Side-chain edits at a nanobody interface with a ferredoxin

The surface covered by the nanobody centred on a cysteine-rich loop of the target, a ferredoxin from the FCB group of bacteria. Around this loop lay a helix carrying an exposed glutamate, a turn bearing an aspartate, and a proline-containing loop. All structures and changes in binding described here were predicted by computation, and none was checked by measurement.

The target sequence was: MPIKVTHLREKCIGCGSCAETDPNHWTMSSKDGKAILKKSQKKGKYFIRKIDEIFLEDTKQAAELCPVNIIEVHDHSVKKKALCEQLPE

The starting nanobody was: QVQLQESGGGLVQAGGSLKLSCTASGLTSSTKVMGWFRQIARKKREFVASINIYTRITNYLDSVKGRFIISRDDAKNTLYLQMNSLKPEDTAVYYCAALALVRYGGRVELYKYWGQGTQVTVSS

Predicted starting complex, target first:
């Protein structure tokens, strides 16, 4: 099940952490020094891409390292975990 | 130990100018970006301007582009923010920041260093 990654690029400060951590999905622009989410689609002010769930950890690390917290990772596979909690006898 | 100290804040009338300074000590070669953030009361700290230490590429918040100029004096380890054509909505506490990107083996870590802030108040 794919994960959805969003990037509010206009607020990127160009630290390079996302491209260093997750180079498969991020690169740095030589024109304005901001990060590019490869193969993303612009919707309003956000750049959005669906990424294979096998890259979840790499993508989460890039989001966690972002100093301005402009990368969001939406992992829909986690929702089912909350329904399985039941006390065993 | 990285230490950042802001100065140059104050009260200014709309249309006026201020120049903020940030003296830095303890920076390492792993420091990639320095910049300015601001916090308007009861809101999240927002990015204002940055400069990449090595490439010198600058980035600005759209609402300050053309009015604010970030610069750095390498010899003095001092970061500046020239603020022109100030508006009441520029009123905030301004913070200097330094961001260092460090690799430990296969892990990448980002260290964020902040000053204590300087108040800028723009009256109409």
């Amino acid at each position: 099940m794919p994960i959805k990654v969003t990037h509010l690029r206009e607020k990127c400060i160009g630290c390079g952490s996302c491209a260093e951590t997750d180079p498969n999905h991020w690169t740095m622009s030589s024109k304005d020094g901001k990060a590019i989410l490869k193969k993303s689609q612009k919707k309003g002010k956000y750049f959005i891409r669906k990424i294979d769930e096998i890259f979840l950890e790499d993508t989460k690390q890039a989001a966690e390292l972002c100093p301005v917290n402009i990368i969001e990772v939406h992992d829909h596979s986690v929702k089912k975990k909350a329904l399985c909690e039941q006390l065993p006898e | 130990q990285v230490q950042l100290q802001e100065s140059g804040g104050g009260l200014v009338q709309a249309g006026g100018s201020l120049k903020l300074s940030c003296t830095a000590s303890g920076l390492t070669s792993s420091t990639k970006v320095m910049g300015w953030f601001r916090q308007i009361a009861r809101k999240k700290r927002e990015f204002v301007a940055s400069i990449n230490i090595y490439t010198r590429i600058t980035n600005y918040l759209d609402s300050v582009k053309g009015r604010f100029i970030i610069s750095r004096d390498d010899a003095k380890n001092t970061l500046y923010l020239q603020m022109n054509s100030l508006k009441p909505e520029d009123t905030a506490v301004y913070y200097c920041a330094a961001l260092a990107l460090v690799r430990y083996g296969g892990r990448v870590e980002l260290y964020k260093y902040w000053g204590q802030g300087t108040q800028v108040t723009v009256s109409s």

Numbering runs sequentially along each chain and follows no antibody scheme. Initially, binder Val33 and Phe47 rested on target Ile13, while CDR3 reached target Glu20 and Pro67. Each mutant was made from, and compared with, the best design so far, called the parent.

In the Asn52→Arg mutant, recognition of the target was predicted to be poorer. Asn52, in CDR2, had only grazed target Gly14, and the mutant could not be placed reliably on the target. A long, charged side chain may have been hard to accommodate so near the loop backbone.

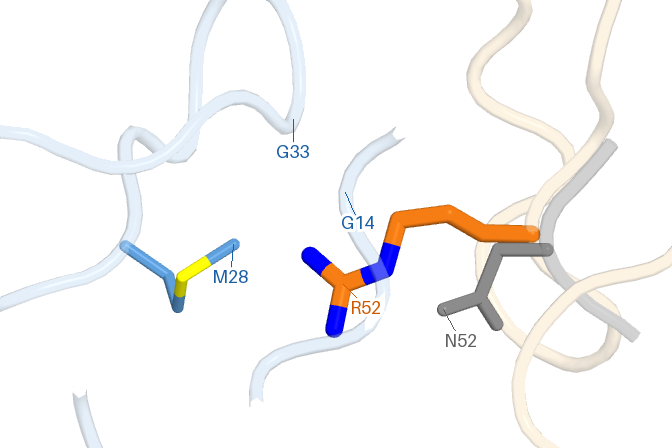
Asn52→Arg near target Gly14, Met28 and Gly33, with the old side chain in gray, the new one in orange and target residues in blue. Here and below, any dashes link polar atoms that lie close in one sampled model; a bond that most other predictions lack is treated as absent in the text.

With Ile57→Arg, also in CDR2, the modelled interface was likely worse than the parent's. Isoleucine had lain against target Asp32. Arginine could in principle pair with that carboxylate, but no dependable binding geometry emerged, so a nearby opposite charge was apparently not enough.

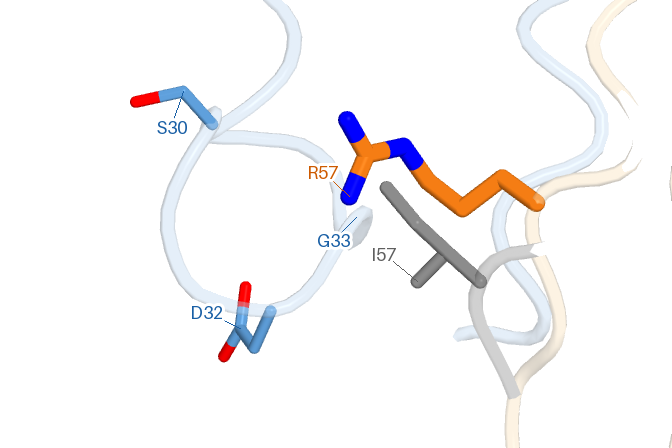
Ile57→Arg beside target Ser30, Asp32 and Gly33.

Once Lys32→Arg was in CDR1, predicted affinity was about the same. The lysine had brushed target Cys15, whereas arginine formed a salt bridge with target Glu20. Solvent-exposed ion pairs often barely repay the cost of shedding water, which may explain the lack of benefit. Lysine was retained.

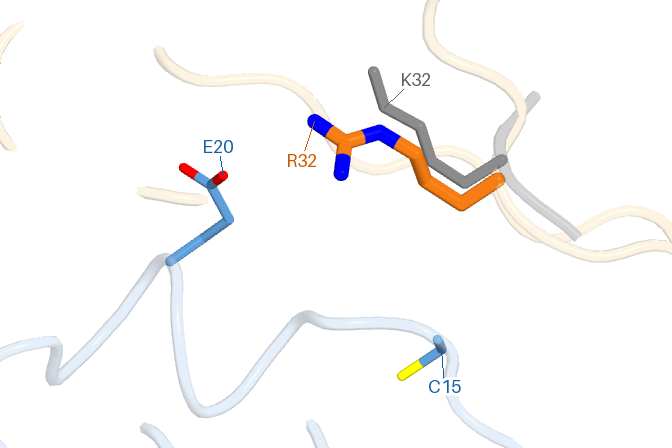
Lys32→Arg with target Cys15 and Glu20.

Val33→Ala/Leu99→Ala/Lys112→Val, compared with the parent, was predicted to reduce affinity. Val33 in CDR1 had covered target Ile13 and Cys15, and the two CDR3 residues had met target Pro67. The mutant's position was uncertain. Shortening all three side chains probably removed useful packing, although their separate shares were unknown.

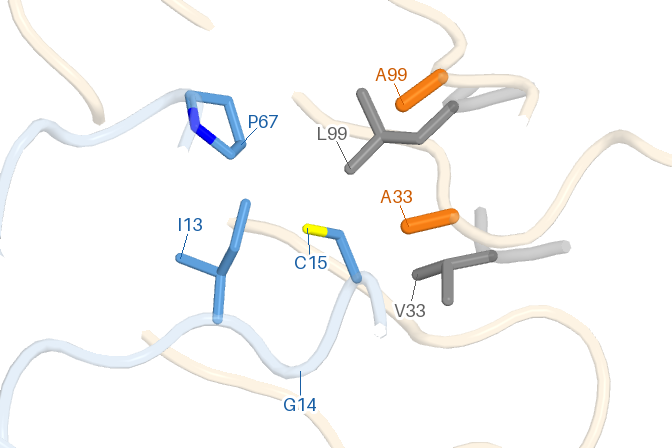
Val33→Ala and Leu99→Ala with target Ile13, Gly14, Cys15 and Pro67.

Leu110→Asp was a predicted loss for binding. This CDR3 leucine had rested against target Pro67, and the aspartate mutant yielded no trustworthy complex. A proline ring offers a nonpolar face and no hydrogen-bond donor, making it a plausible partner for leucine and a poor one for a carboxylate.

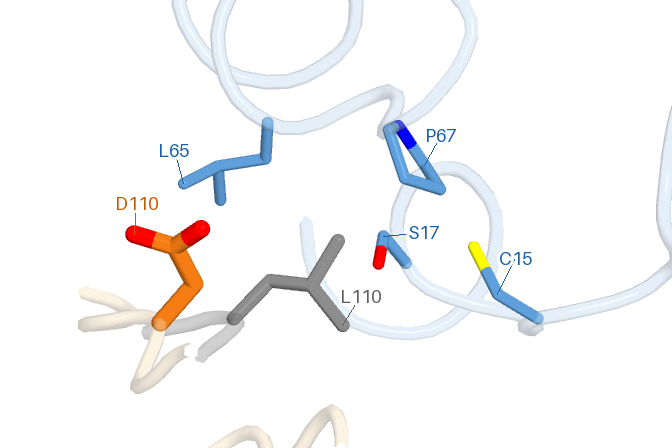
Leu110→Asp among target Cys15, Ser17, Leu65 and Pro67.

The Ser50→Thr/Leu99→Asp/Leu110→Gly mutant was expected to recognise the target less well. Ser50, in CDR2, had lightly touched target Ile13, and both leucines had lain on target Pro67. The new contacts could not be established. Loss of nonpolar cover over the proline was a reasonable explanation, but the threonine may also have contributed.

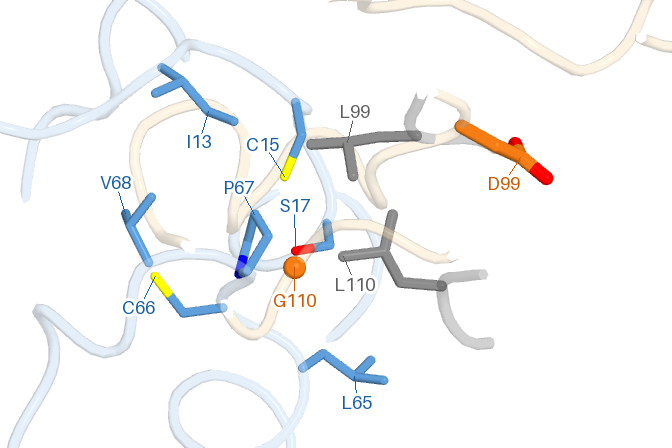
Leu110→Gly and Leu99→Asp, laid onto the parent's pose, near target Ile13, Leu65 and Pro67.

For Ser50→His/Leu101→Tyr/Lys112→Arg, the computed interface was likely inferior to the parent's. Leu101, in CDR3, had fitted against target Gly16, Ser17 and Glu20, with Ser50 by target Ile13 and Lys112 on Pro67. Every replacement was larger, so crowding was possible, but the model was too uncertain to locate it.

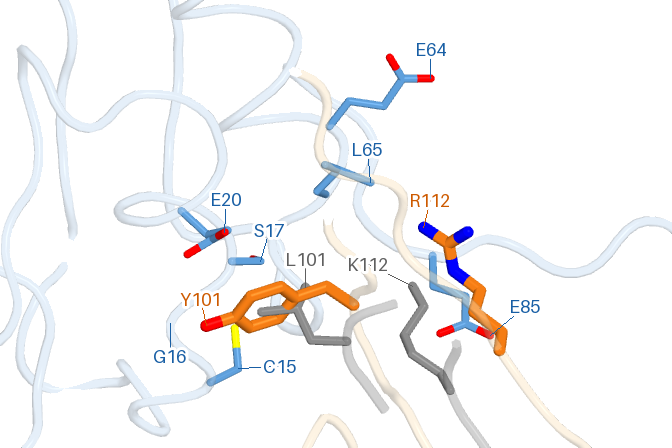
Leu101→Tyr and Lys112→Arg near target Gly16, Ser17, Glu20 and Leu65.

With Ser50→Arg/Ile57→Tyr/Lys112→Glu in the sequence, predicted affinity was lower. These edits added bulk where the binder had met target Ile13 and Asp32, and reversed a charge beside target Pro67. No convincing arrangement was found, and the effects could not be separated.

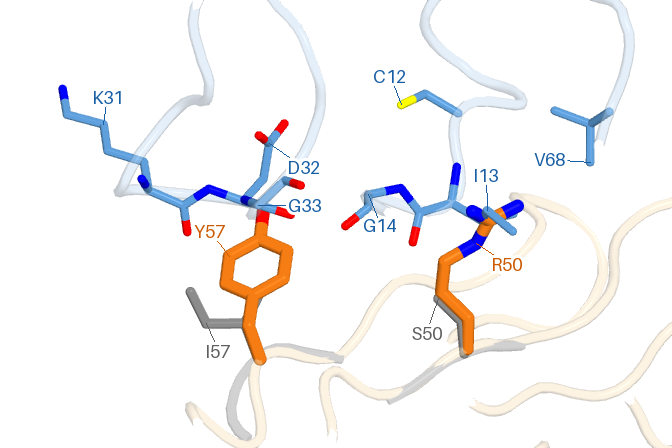
Ser50→Arg and Ile57→Tyr, laid onto the parent's pose, near target Ile13, Gly14, Asp32 and Gly33.

Val33→Leu/Leu99→Glu/Arg103→Trp was predicted to weaken binding relative to the parent. It enlarged the residue over target Ile13 and Cys15, put an acid where leucine had met target Pro67, and removed the salt bridge from Arg103, in CDR3, to target Glu20. The mutant's placement was unresolved and no single edit could be blamed, so the starting design remained the parent.

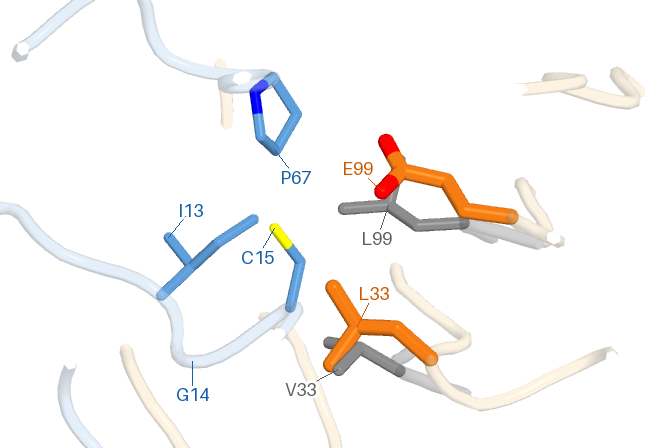
Val33→Leu and Leu99→Glu with target Ile13, Gly14, Cys15 and Pro67.

Asn59→Gln, in CDR2, was a predicted gain for binding. Asparagine had only skimmed target Cys12, Ile13 and Lys34. Glutamine packed against Ile13 and Lys34 and hydrogen-bonded to the backbone of target Asp32. One extra methylene seemingly brought the same neutral amide within reach of a partner. This mutant became the parent.

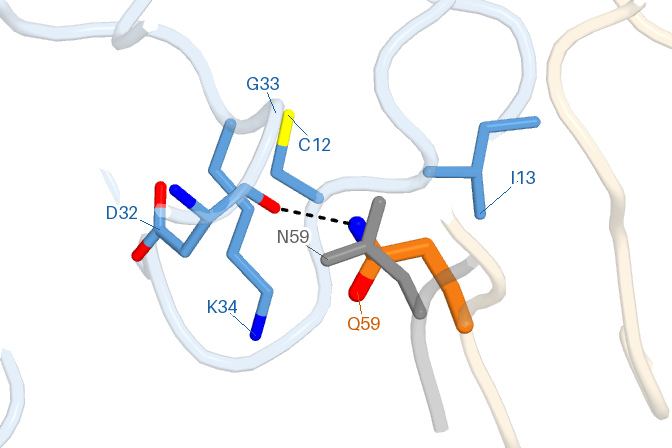
Asn59→Gln among target Cys12, Ile13, Asp32, Gly33 and Lys34.

In the Val108→Tyr mutant, modelled recognition of the target was better. This CDR3 valine had contacted target Glu20 and Leu65, whereas tyrosine lay on target Thr21 and Gln61, where its ring may have suited the partly polar helical surface. Elsewhere, binder Lys32 gained a salt bridge to target Glu20, Asn52 a hydrogen bond to the target Gly14 backbone, and Leu101 a contact with target Thr21. Binder Arg103 lost its salt bridge and backbone hydrogen bond to Glu20, and Ile57 left target Asp32. The benefit may therefore have reflected a wider resettling of the interface. The edit was carried forward.

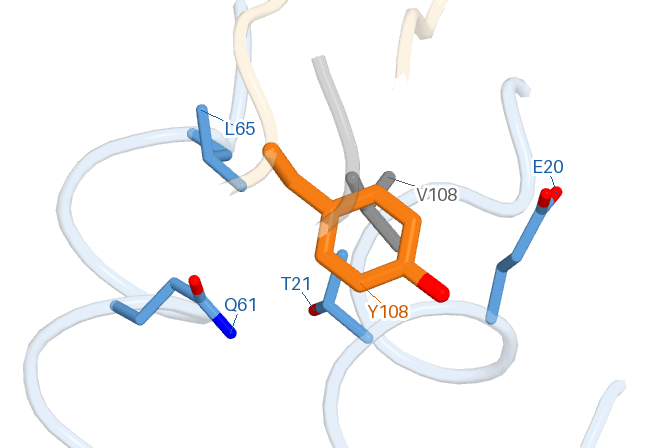
Val108→Tyr with target Glu20, Thr21, Gln61 and Leu65.

With Val33→Leu/Ile57→Pro/Tyr111→Leu, the predicted interface was likely better than the parent's. Val33 by then contacted only target Cys15, while leucine spanned Ile13, Gly14 and Cys15. Pro57 met target Gly33 as isoleucine had, position 111 in CDR3 made no lasting contact before or after, and binder Tyr108 additionally reached target Leu65. Fuller coverage of the cysteine-rich loop was an attractive explanation, but Leu33 was never tested alone and had also appeared in a poorer mutant. All three edits passed into the new parent.

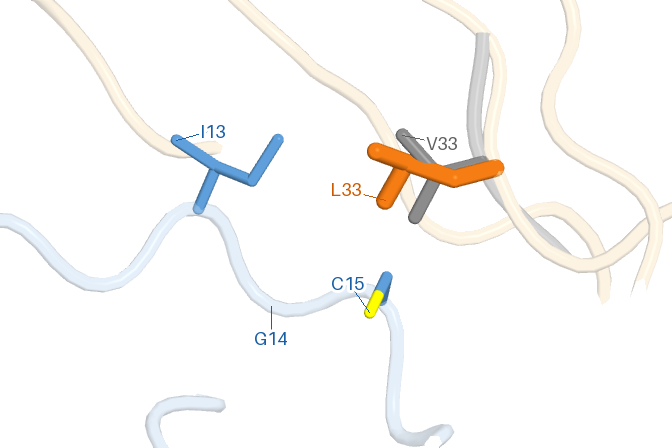
Val33→Leu over target Ile13, Gly14 and Cys15.

When Asn52→Arg was introduced into this parent, computed affinity was lower. Arginine preserved the hydrogen bond to the target Gly14 backbone and added packing against Gly14 and Cys15, so the contacts did not explain the decline. Its poor showing in both backgrounds suggested that a compact, neutral side chain fitted better here.

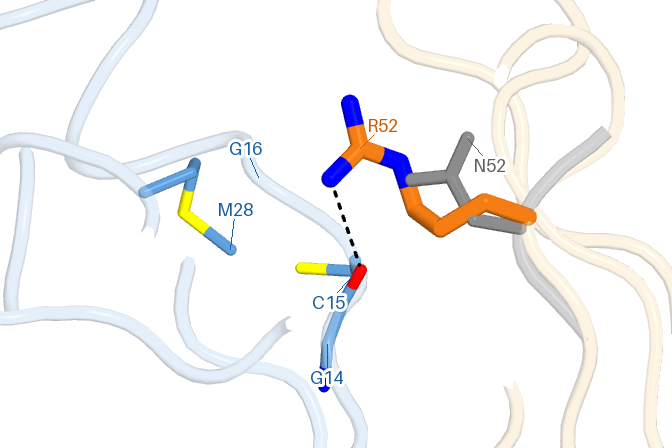
Asn52→Arg near target Gly14, Cys15, Gly16 and Met28.

Lys32→Asn/Asn52→Arg/Leu99→Tyr was predicted to reduce affinity greatly compared with the parent. Binder position 32 exchanged its salt bridge with target Glu20 for a hydrogen bond to the target Cys15 backbone. Arg52 kept the bond to target Gly14 and pressed on Cys15, while Tyr99, like leucine, lay on target Pro67. These contacts alone did not identify the cause.

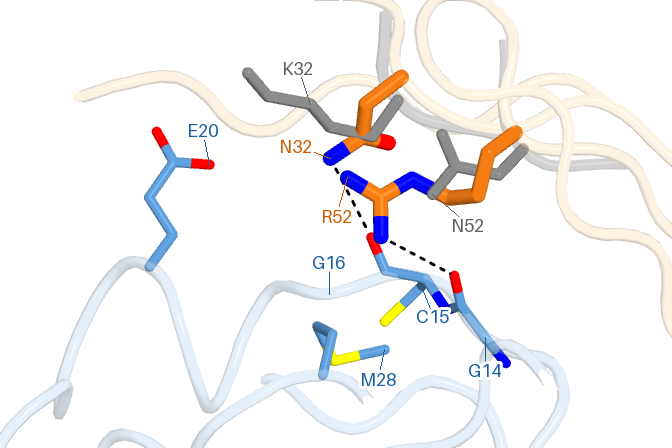
Asn52→Arg and Lys32→Asn with target Gly14, Cys15, Gly16, Glu20 and Met28.

Lys32→Asn alone was roughly neutral for predicted binding. The salt bridge to target Glu20 disappeared, and asparagine made only glancing contact with Cys15 and Glu20. Together with the earlier arginine result, this implied that the ion pair contributed little. The parent was kept.

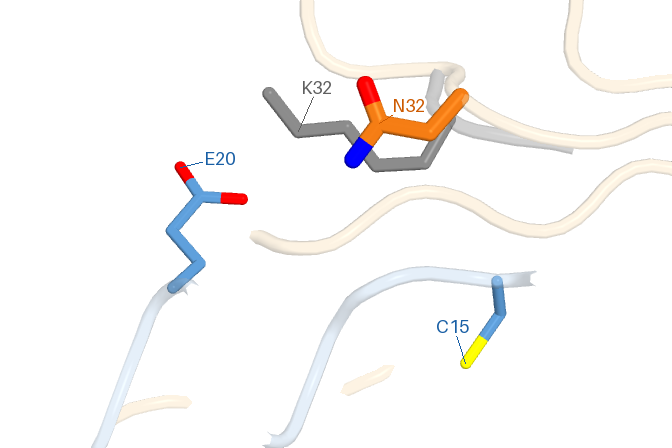
Lys32→Asn beside target Cys15 and Glu20.

In the Leu99→Tyr mutant, recognition was predicted to be far poorer. Tyrosine maintained leucine's contact with target Pro67, and binder Leu110 even gained one with target Cys15, so no lost contact accounted for the result. The rigid ring and its hydroxyl may have fitted badly in a space suited to leucine. This edit was sufficient for a large decline and probably explained much of that in the preceding triple mutant.

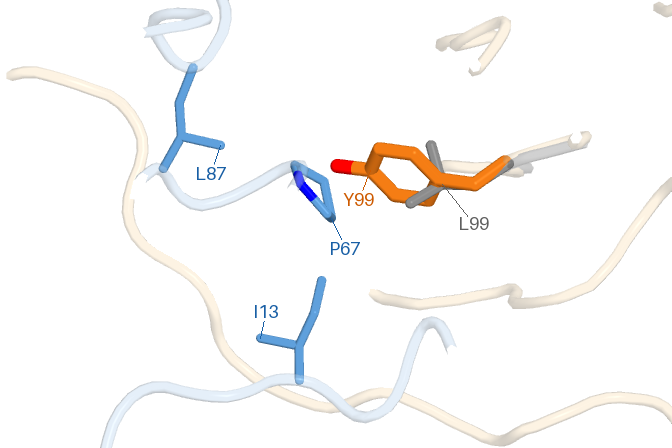
Leu99→Tyr with target Ile13, Pro67 and Leu87.

With Tyr104→Arg, the modelled interface was likely equal to the parent's. Neither side chain at this CDR3 position made persistent contact with the target, which probably explained why such different chemistry was tolerated. The edit was not adopted.

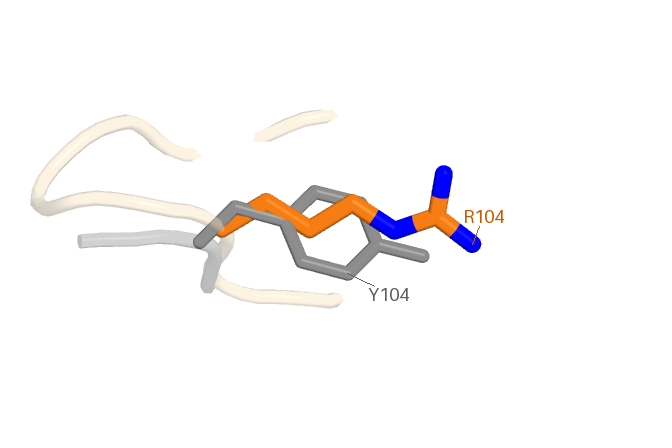
Tyr104→Arg, with no target residue close enough to be drawn.

The best design overall thus carried Val33→Leu/Ile57→Pro/Asn59→Gln/Val108→Tyr/Tyr111→Leu. It was predicted to bind far better than the starting nanobody, although confidence in its modelled interface was only moderate.

Its sequence was: QVQLQESGGGLVQAGGSLKLSCTASGLTSSTKLMGWFRQIARKKREFVASINIYTRPTQYLDSVKGRFIISRDDAKNTLYLQMNSLKPEDTAVYYCAALALVRYGGRYELLKYWGQGTQVTVSS

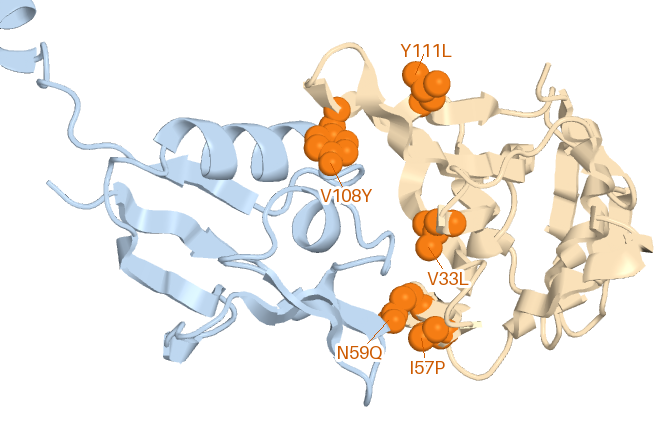
The final complex, with the target in pale blue, the binder in pale orange and side chains differing from the start as orange spheres.

Taken together, the predictions favoured close nonpolar packing supported by hydrogen bonds to the target backbone. Binder Leu33 and framework Phe47 covered the loop around target Ile13, while the small polar Ser50 and Asn52 bonded to the backbone at Ile13 and Gly14. A glutamine at binder position 59 reached the target Asp32 backbone, and Pro57 sat on the adjacent Gly33. In CDR3, the models preferred leucines at 99 and 110 against target Pro67, which Lys112 also touched. Leu101 and a tyrosine at 108 covered the helical surface around target Thr21 and Leu65. Of these, positions 52, 57, 59, 99, 108 and 110 had been probed by single edits, and the evidence for the others was less direct.

Salt bridges to target Glu20 appeared dispensable, and binder positions 32 and 104 tolerated the substitutions tried. The predictions argued against arginine at binder positions 52 or 57, aspartate at 110 and, most strongly among the single edits, tyrosine in place of the leucine at 99.